Fitting a nanobody to uridylate kinase

This site on uridylate kinase posed a mixed chemical problem. Acidic side chains and exposed loop backbone lay beside hydrophobic residues on strands and a helix, so a binder had to cover nonpolar surface while compensating the polar groups it stripped of water. All structures and binding effects described here were computed rather than measured.

Target sequence: MKIDVVIKVGGSLGTWKGIGKLLDSIERWKGSTNVLVVPGGGVFADLVRAEYRRSRLSERAAHRMAVLAMDQYGLQLCDLASRAEPASSLNQVMQVIRGGRLPVYLPSRSLARRDPFKPSWEVTSDSIAAYIAGLVKADALLLLKSVDGIFARDPKIDPSAPLLPSVARSHLSRYSGVDREFGRWLNGIDCCWIINGTRQARVKEWLESGKTVGTCVVMRGVRQNKQD

Starting nanobody: DVQLQASGGGSVQAGGSLRLSCVASQNIFRTNLVGWYRQVPGSQRERVALIVNDYLIYAGSVEGRFTISRDNAKNSIYLQMNNLKPEDSAVYYCRAFGRGFYWGQGTQVTVSS

Predicted starting complex, target first:
Amino acid sequence: MKIDVVIKVGGSLGTWKGIGKLLDSIERWKGSTNVLVVPGGGVFADLVRAEYRRSRLSERAAHRMAVLAMDQYGLQLCDLASRAEPASSLNQVMQVIRGGRLPVYLPSRSLARRDPFKPSWEVTSDSIAAYIAGLVKADALLLLKSVDGIFARDPKIDPSAPLLPSVARSHLSRYSGVDREFGRWLNGIDCCWIINGTRQARVKEWLESGKTVGTCVVMRGVRQNKQD
Amino acid sequence: DVQLQASGGGSVQAGGSLRLSCVASQNIFRTNLVGWYRQVPGSQRERVALIVNDYLIYAGSVEGRFTISRDNAKNSIYLQMNNLKPEDSAVYYCRAFGRGFYWGQGTQVTVSS
């Protein structure tokens, strides 16, 4: 048994009323695809950021707290969905799948044992999800965000900026929308997409055909540089 | 319920060419992730050539020598393999994504020096 797809549920989707229904629909739409959900940080990571600034926490402490925030958000997602279950190890992930339910990964335990990231705010849950996708040897990574994908310019600053239907992996750091280190963690991933998770028809379409409205990260020519 | 059947393998001397075909029982190859993998006994399957969102991706060891193509009218993908080397010897598998991940049975390619 193999994980085929990692789906990262962005933190901003936690305040969207449709998130529980989306997760249950993913469990139905996935068919025979083995899916692992990786949570973002949600409002819990927002609080860690605020406390980091106010209390002047060390980057090490803030990073560890942000990873714990991913666990908290994951537990929230499991409560909001009827067919999702938390899992803290690959063995638990496989048990959830065998039980016919959607596994939601709680990364804090495994990252406490081995954490490959430098503590910094340049690393976010996007990079952690990519690392987990590599660790479980998934073929594809889908990032669900509250915006349509990666834009030519930050759409909060320039609302007319066009959505980019594709971005080369080596060019990801040129754009907003994922953290600066994200592209470094995509080794071994064949297919990576960033789409708006509030547009449920797009999530369904991606699970059915592997494409939809959004941004495809193109791996062409990046055969092997793990150190960029 | 989707079946993928790969064919066109065989034995060839180094420097030779082969063309692999993979035919689907349904129209599955219009999807975003389709392509070819290969496996030597005792090793993991490795990517050879993929079509991802209409972009072509090749393993570096085959770039310039192998060409993937798709014919949606025939529900087929192909792998043209030129200038074959002994290290290209493997079982070649086709794959498609769509409401699941599907594998073909595989076709043996043997390249003798």
């Amino acid at each position: 048994m193999k994980i085929d797809v990692v789906i990262k549920v962005g933190g901003s989707l936690g305040t969207w009323k449709g998130i529980g229904k989306l997760l249950d629909s993913i469990e139905r739409w996935k068919g025979s695809t083995n899916v692992l959900v990786v949570p973002g940080g949600g409002v819990f990571a927002d609080l860690v950021r605020a406390e980091y600034r106010r209390s002047r926490l060390s980057e090490r402490a803030a990073h560890r707290m942000a990873v714990l925030a991913m666990d908290q958000y994951g537990l929230q997602l499991c409560d909001l969905a009827s067919r999702a279950e938390p899992a803290s190890s690959l063995n638990q992930v496989m048990q959830v799948i065998r039980g016919g339910r959607l596994p939601v990964y709680l990364p804090s335990r495994s990252l406490a044992r081995r954490d490959p990231f430098k503590p910094s705010w340049e690393v976010t849950s996007d990079s952690i999800a990519a690392y987990i996708a590599g660790l479980v040897k998934a073929d594809a990574l889908l990032l669900l965000k509250s915006v349509d994908g990666i834009f030519a310019r930050d759409p909060k600053i320039d609302p007319s900026a066009p959505l980019l239907p594709s971005v080369a992996r080596s060019h990801l750091s040129r754009y907003s929308g994922v953290d600066r280190e994200f592209g470094r963690w995509l080794n071994g991933i064949d297919c990576c997409w960033i789409i708006n998770g509030t547009r449920q028809a797009r999530v369904k379409e991606w699970l059915e055909s592997g494409k939809t409205v959004g941004t495809c990260v193109v791996m062409r020519g990046v055969r092997q540089n793990k150190q960029d | 319920d989707v079946q993928l059947q790969a064919s066109g393998g065989g034995s060839v001397q180094a420097g030779g060419s082969l063309r692999l075909s993979c035919v689907a029982s349904q129209n599955i190859f219009r999807t975003n992730l389709v392509g070819w993998y290969r496996q030597v006994p005792g090793s993991q399957r490795e990517r050879v050539a993929l079509i991802v969102n209409d972009y072509l991706i090749y393993a570096g060891s085959v770039e310039g020598r192998f060409t993937i193509s798709r014919d949606n009218a025939k529900n087929s993908i192909y792998l043209q393999m030129n200038n074959l080397k002994p290290e290209d010897s493997a079982v070649y598998y086709c794959r498609a994504f769509g409401r699941g991940f599907y594998w073909g049975q595989g076709t043996q390619v043997t390249v003798s020096s």

Residues are numbered sequentially along each chain, not by an antibody scheme, and belong to the binder unless identified as the target's. Each design was made from, and compared with, the best one so far, called the incumbent.

The first design carried T31V in CDR1, where threonine had rested against target S209 at the end of a helix. After this substitution, the binder was predicted to bind more loosely. No reliable bound arrangement emerged, and the starting design remained the incumbent. Valine resembles threonine in shape but has a methyl in place of its hydroxyl, which suggested a preference for polarity here.

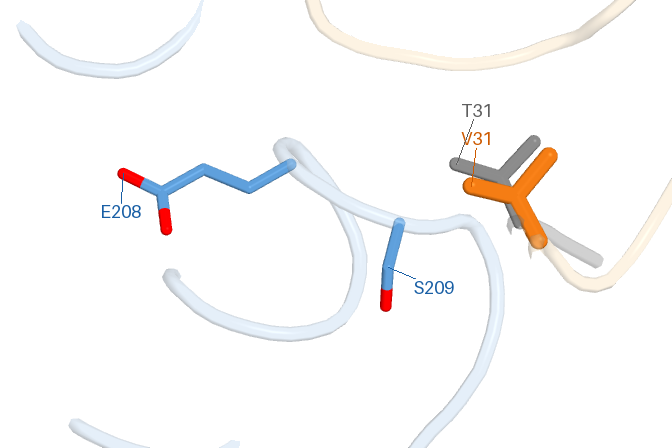
T31V is shown near target E208 and S209, with the old side chain in gray, the new one in orange and target residues in blue. Only one of the repeated predictions is pictured each time, with dashes for its possible hydrogen bonds; some don't hold up in repeat predictions, and the text doesn't count them.

G100D altered a CDR3 glycine whose backbone had hydrogen-bonded to target T33. The substitution was expected to weaken the complex and was dropped. The binder could not be placed with confidence. Glycine needs little room and permits unusual backbone angles, and the loop may have relied on either property.

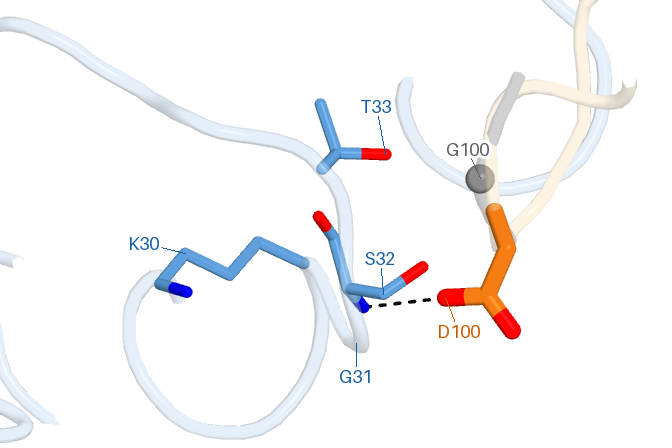
G100D is shown with target K30, G31, S32 and T33.

Y55N replaced a CDR2 tyrosine that had hydrogen-bonded to target S166 and lain against target V218. With this modification, predicted affinity rose, and the design became the incumbent. Asparagine kept the V218 contact but gave up the hydrogen bond. Elsewhere, E63 gained a salt bridge to target R223, and R95 settled against target D139. The smaller residue may have let neighboring parts of the interface fit more closely.

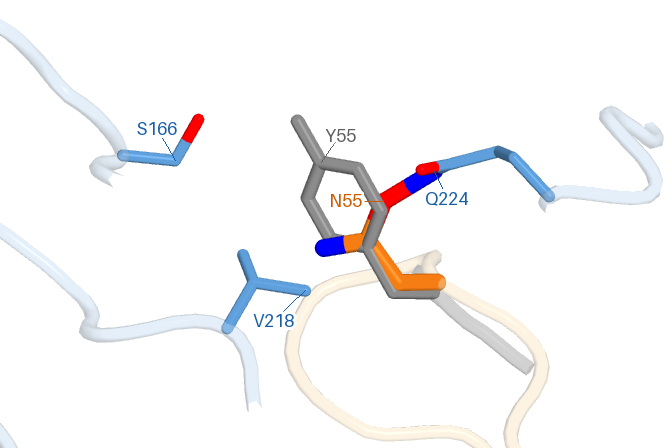
Y55N is shown with target S166, V218 and Q224.

R95L removed a CDR3 arginine that had formed a salt bridge with target D139 while lying near the like-charged target K2. The change seemed to hurt predicted binding badly, and arginine was retained. The leucine variant had no dependable placement. Pairing with the aspartate was probably worth much more than any relief from repulsion by the lysine.

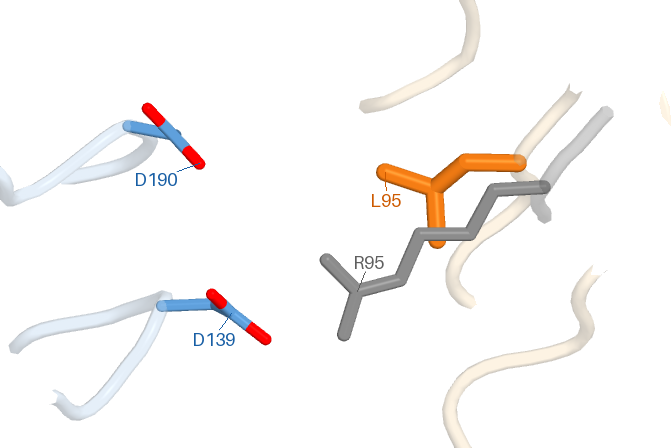
R95L is shown with target D139 and D190.

V52A shortened a CDR2 valine that had only grazed target D190 and C216. Taken on its own, it appeared to disfavor binding in the model and was set aside. Alanine still brushed D190, and L56 gained a backbone hydrogen bond to target V222, but N53 lost its contact with target W193 and E63 its salt bridge to target R223. Despite its light contacts, valine may have helped to position its surroundings.

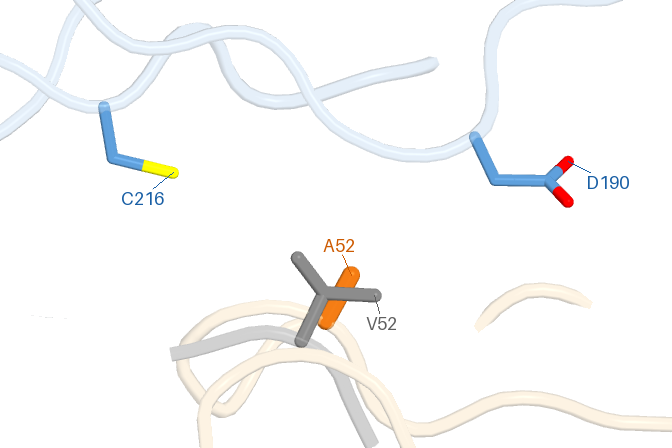
V52A is shown with target D190 and C216.

T31Y/R99H changed CDR1 and CDR3 together. T31 had touched target S209, while R99 had lain against target E208 and made a backbone hydrogen bond to target L207. After these substitutions, the binder was predicted to bind far more loosely, and neither was kept. No trustworthy complex was obtained. Tyrosine might have crowded the helix end, or histidine might have lacked the reach and charge of arginine, but the effects could not be separated.

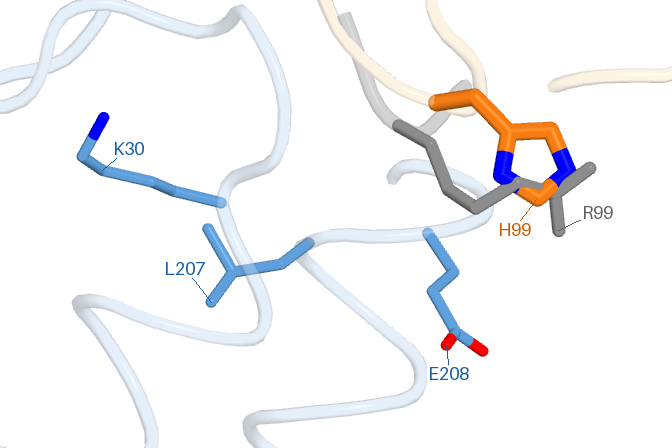
R99H is shown with target K30, L207 and E208.

The next design was N32R/I57Y. In CDR1, N32 had contacted target W193, G210 and K211 and hydrogen-bonded to the target backbone at S209 and G210. In CDR2, I57 had touched target V222. The pair was expected to weaken the complex greatly and was discarded. The binding geometry became uncertain. Both substitutions added bulk, so crowding was plausible, although neither could be blamed individually.

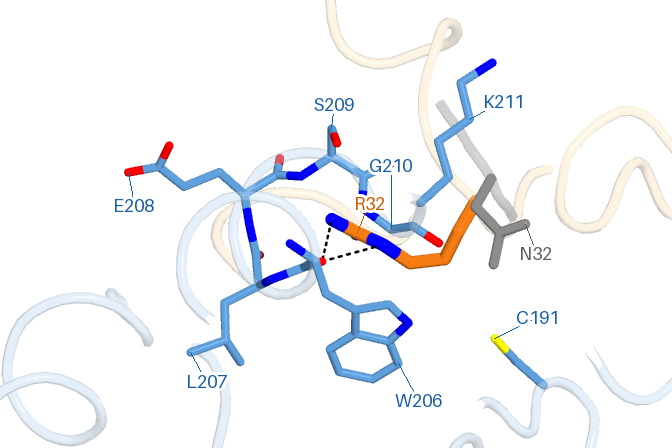
N32R is shown with target C191 and the stretch from W206 to K211.

G100T put threonine in place of the CDR3 glycine that bonded through its backbone to target T33. With this substitution, computed affinity fell, and glycine stayed. Threonine lost the hydrogen bond and only skimmed target S32. New contacts from Q44 to target K137 and from R95 to target D4 accompanied the loss of the E63 salt bridge and of R95's packing against target D139. Since both aspartate and threonine fared worse, size or backbone freedom offered a better explanation than charge alone.

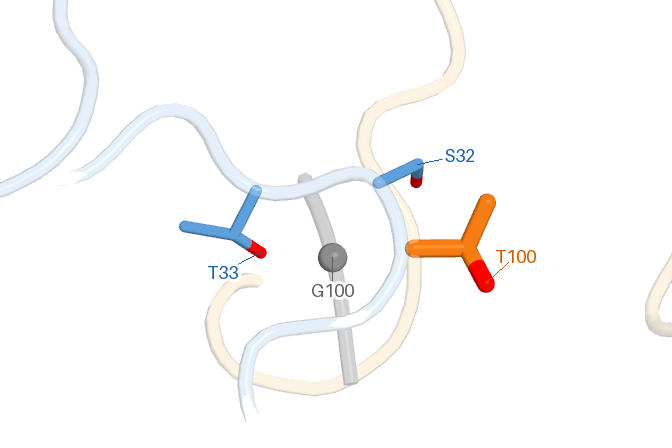
G100T is shown with target S32 and T33.

N32G removed the CDR1 side chain that had lain among target W193, G210 and K211 and hydrogen-bonded to the G210 backbone. The change seemed to help predicted binding, and it joined Y55N in the incumbent. Glycine preserved the main-chain hydrogen bond to target S209, while framework Y37 gained packing against target D190. Asparagine may have cost more in crowding or desolvation than its contacts repaid, a reading also consistent with the earlier design that placed arginine here.

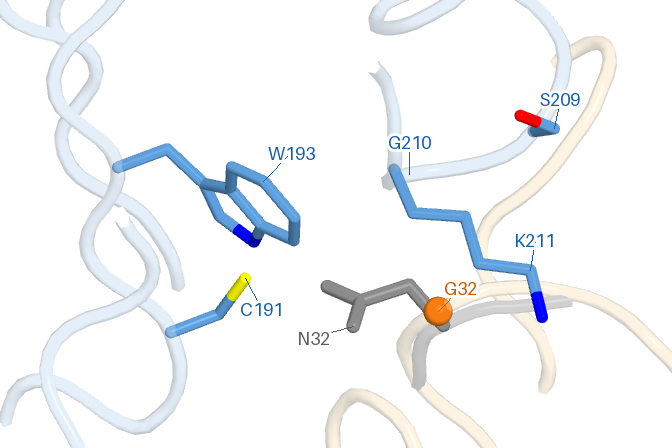
N32G is shown with target C191, W193, S209, G210 and K211.

F97D/R99K altered CDR3, where F97 had nestled against target W206, L207 and G210, and R99 had met target E208 through both packing and a backbone hydrogen bond. Taken together, the substitutions appeared to disfavor modelled binding strongly and were rejected. No convincing placement remained. Putting a carboxylate against a hydrophobic patch was a likely cost, but lysine could also have contributed.

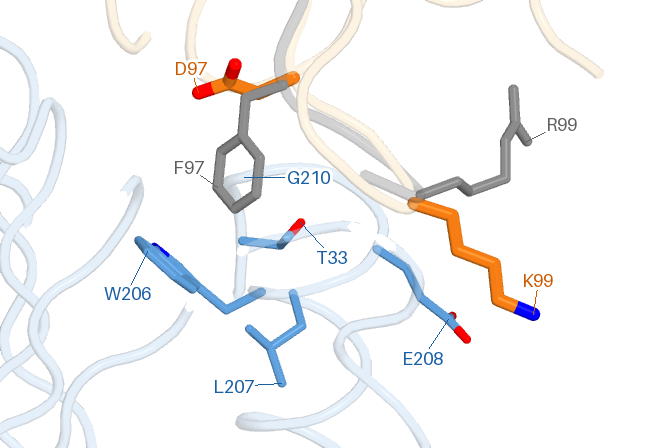
F97D/R99K is shown with target T33, W206, L207, E208 and G210.

F101L replaced the CDR3 ring that had spread across target D4, V5, T33 and D139. After this substitution, the binder was predicted to hold the target much more loosely, and the incumbent stood. The binder shifted, leaving leucine without a stable target contact. F97 reached target V5, but Y37 lost its packing against target D190, as did R99 against target E208. Hydrophobicity alone apparently could not replace a broad, flat ring.

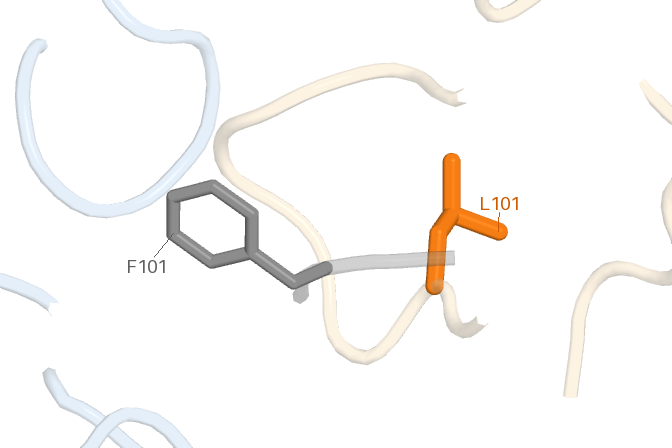
F101L is shown with the old binder laid onto the new pose and no target residue close enough to be drawn.

F101K exchanged the same ring, whose contacts included the acidic target residues D4 and D139, for a flexible cation. This substitution was expected to weaken the complex severely and was not kept. Lysine made only glancing contact with target D4, S32 and N34. The binder again moved, with F97 trading target L207 for V5. Both replacements suggested that the shape of phenylalanine helped to set the binding orientation.

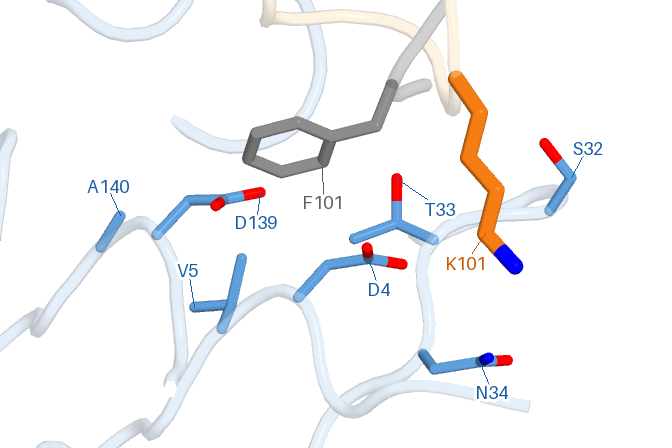
F101K is shown with target D4, V5, S32, T33, N34, D139 and A140.

R30S/T31S changed neighbors in CDR1, where the R30 backbone had hydrogen-bonded to target K211 and T31 had leaned on target S209. Through this pair of substitutions, predicted affinity rose, and both entered the incumbent. S30 kept the backbone bond, and S31 hydrogen-bonded to the backbone of target S209. L33 gained contact with target C191 and F97 with target T33, although R99 lost its backbone bond to target E208 and F101 its packing against target V5 and T33. A small hydroxyl-bearing residue at position 31 may have suited the helix end, in keeping with the valine and tyrosine designs, but neither serine was introduced alone.

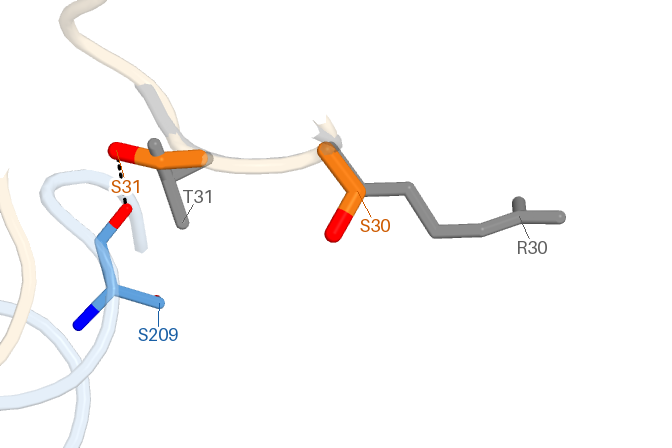
R30S/T31S is shown with target S209.

S30L replaced the new serine whose backbone bonded to target K211. The change seemed to make little difference to predicted binding, so serine remained. Leucine made the same bond, as arginine had, suggesting that this position engaged the target chiefly through its main chain.

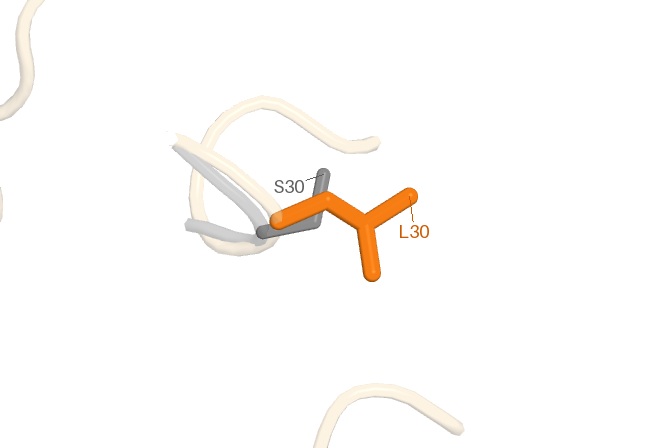
S30L is shown with no target residue close enough to be drawn.

R99L replaced the CDR3 arginine that now rested on target E208 and made backbone hydrogen bonds to target S32 and L207. Taken on its own, it appeared to disfavor computed binding strongly and was dropped. Leucine touched target K30 and E208, but the backbone bonds disappeared, along with the S31 bond to target S209 and the F97 contact with target T33. F101 regained target V5. A long, positive side chain beside the glutamate may have held the loop where its backbone could bond.

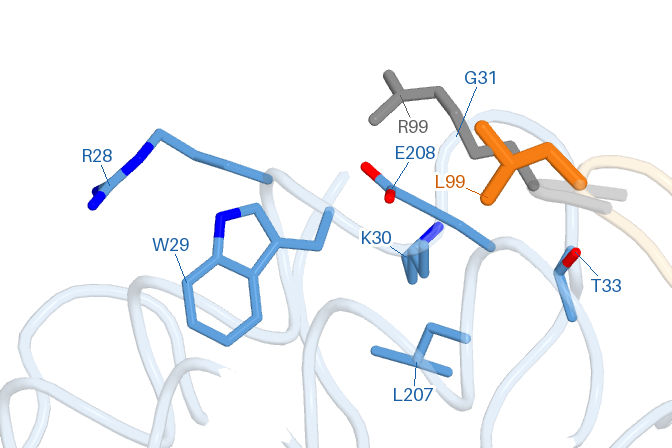
R99L is shown with target R28, W29, K30, G31, T33, L207 and E208.

The best design overall was therefore R30S/T31S/N32G/Y55N. It had a confidently modelled interface and was predicted to bind far better than the starting nanobody.

Final sequence: DVQLQASGGGSVQAGGSLRLSCVASQNIFSSGLVGWYRQVPGSQRERVALIVNDNLIYAGSVEGRFTISRDNAKNSIYLQMNNLKPEDSAVYYCRAFGRGFYWGQGTQVTVSS

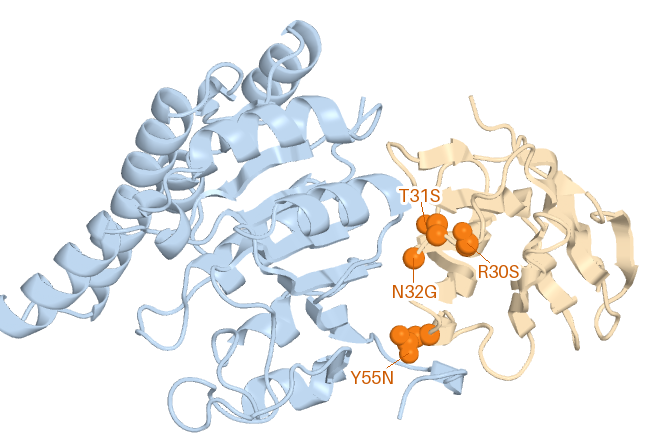
The whole final complex is shown with the target in pale blue, the binder in pale orange and the side chains that differ from the start as orange spheres.

Against this target, the predictions favored preserving CDR3: R95 to pair with target D139 and D190, R99 beside target E208, glycine at position 100 against target T33, and phenylalanine at 101 near target D4. F97 covered the hydrophobic target residues W206 and L207, although its importance was never isolated. Framework Y37 and R47, which were not varied, also engaged target D190.

In the other loops, the predictions favored compact residues: glycine at 32 and probably serine at 31 to bond with the target backbone at S209, and asparagine at 55 against target V218. Position 30 accepted either serine or leucine. They argued against trimming V52 to alanine, removing the hydroxyl at 31, adding a side chain at 100, or exchanging the CDR3 arginines or F101 for leucine. Lysine at 101 was also disfavored, as, less certainly, was added bulk at 31 and 32.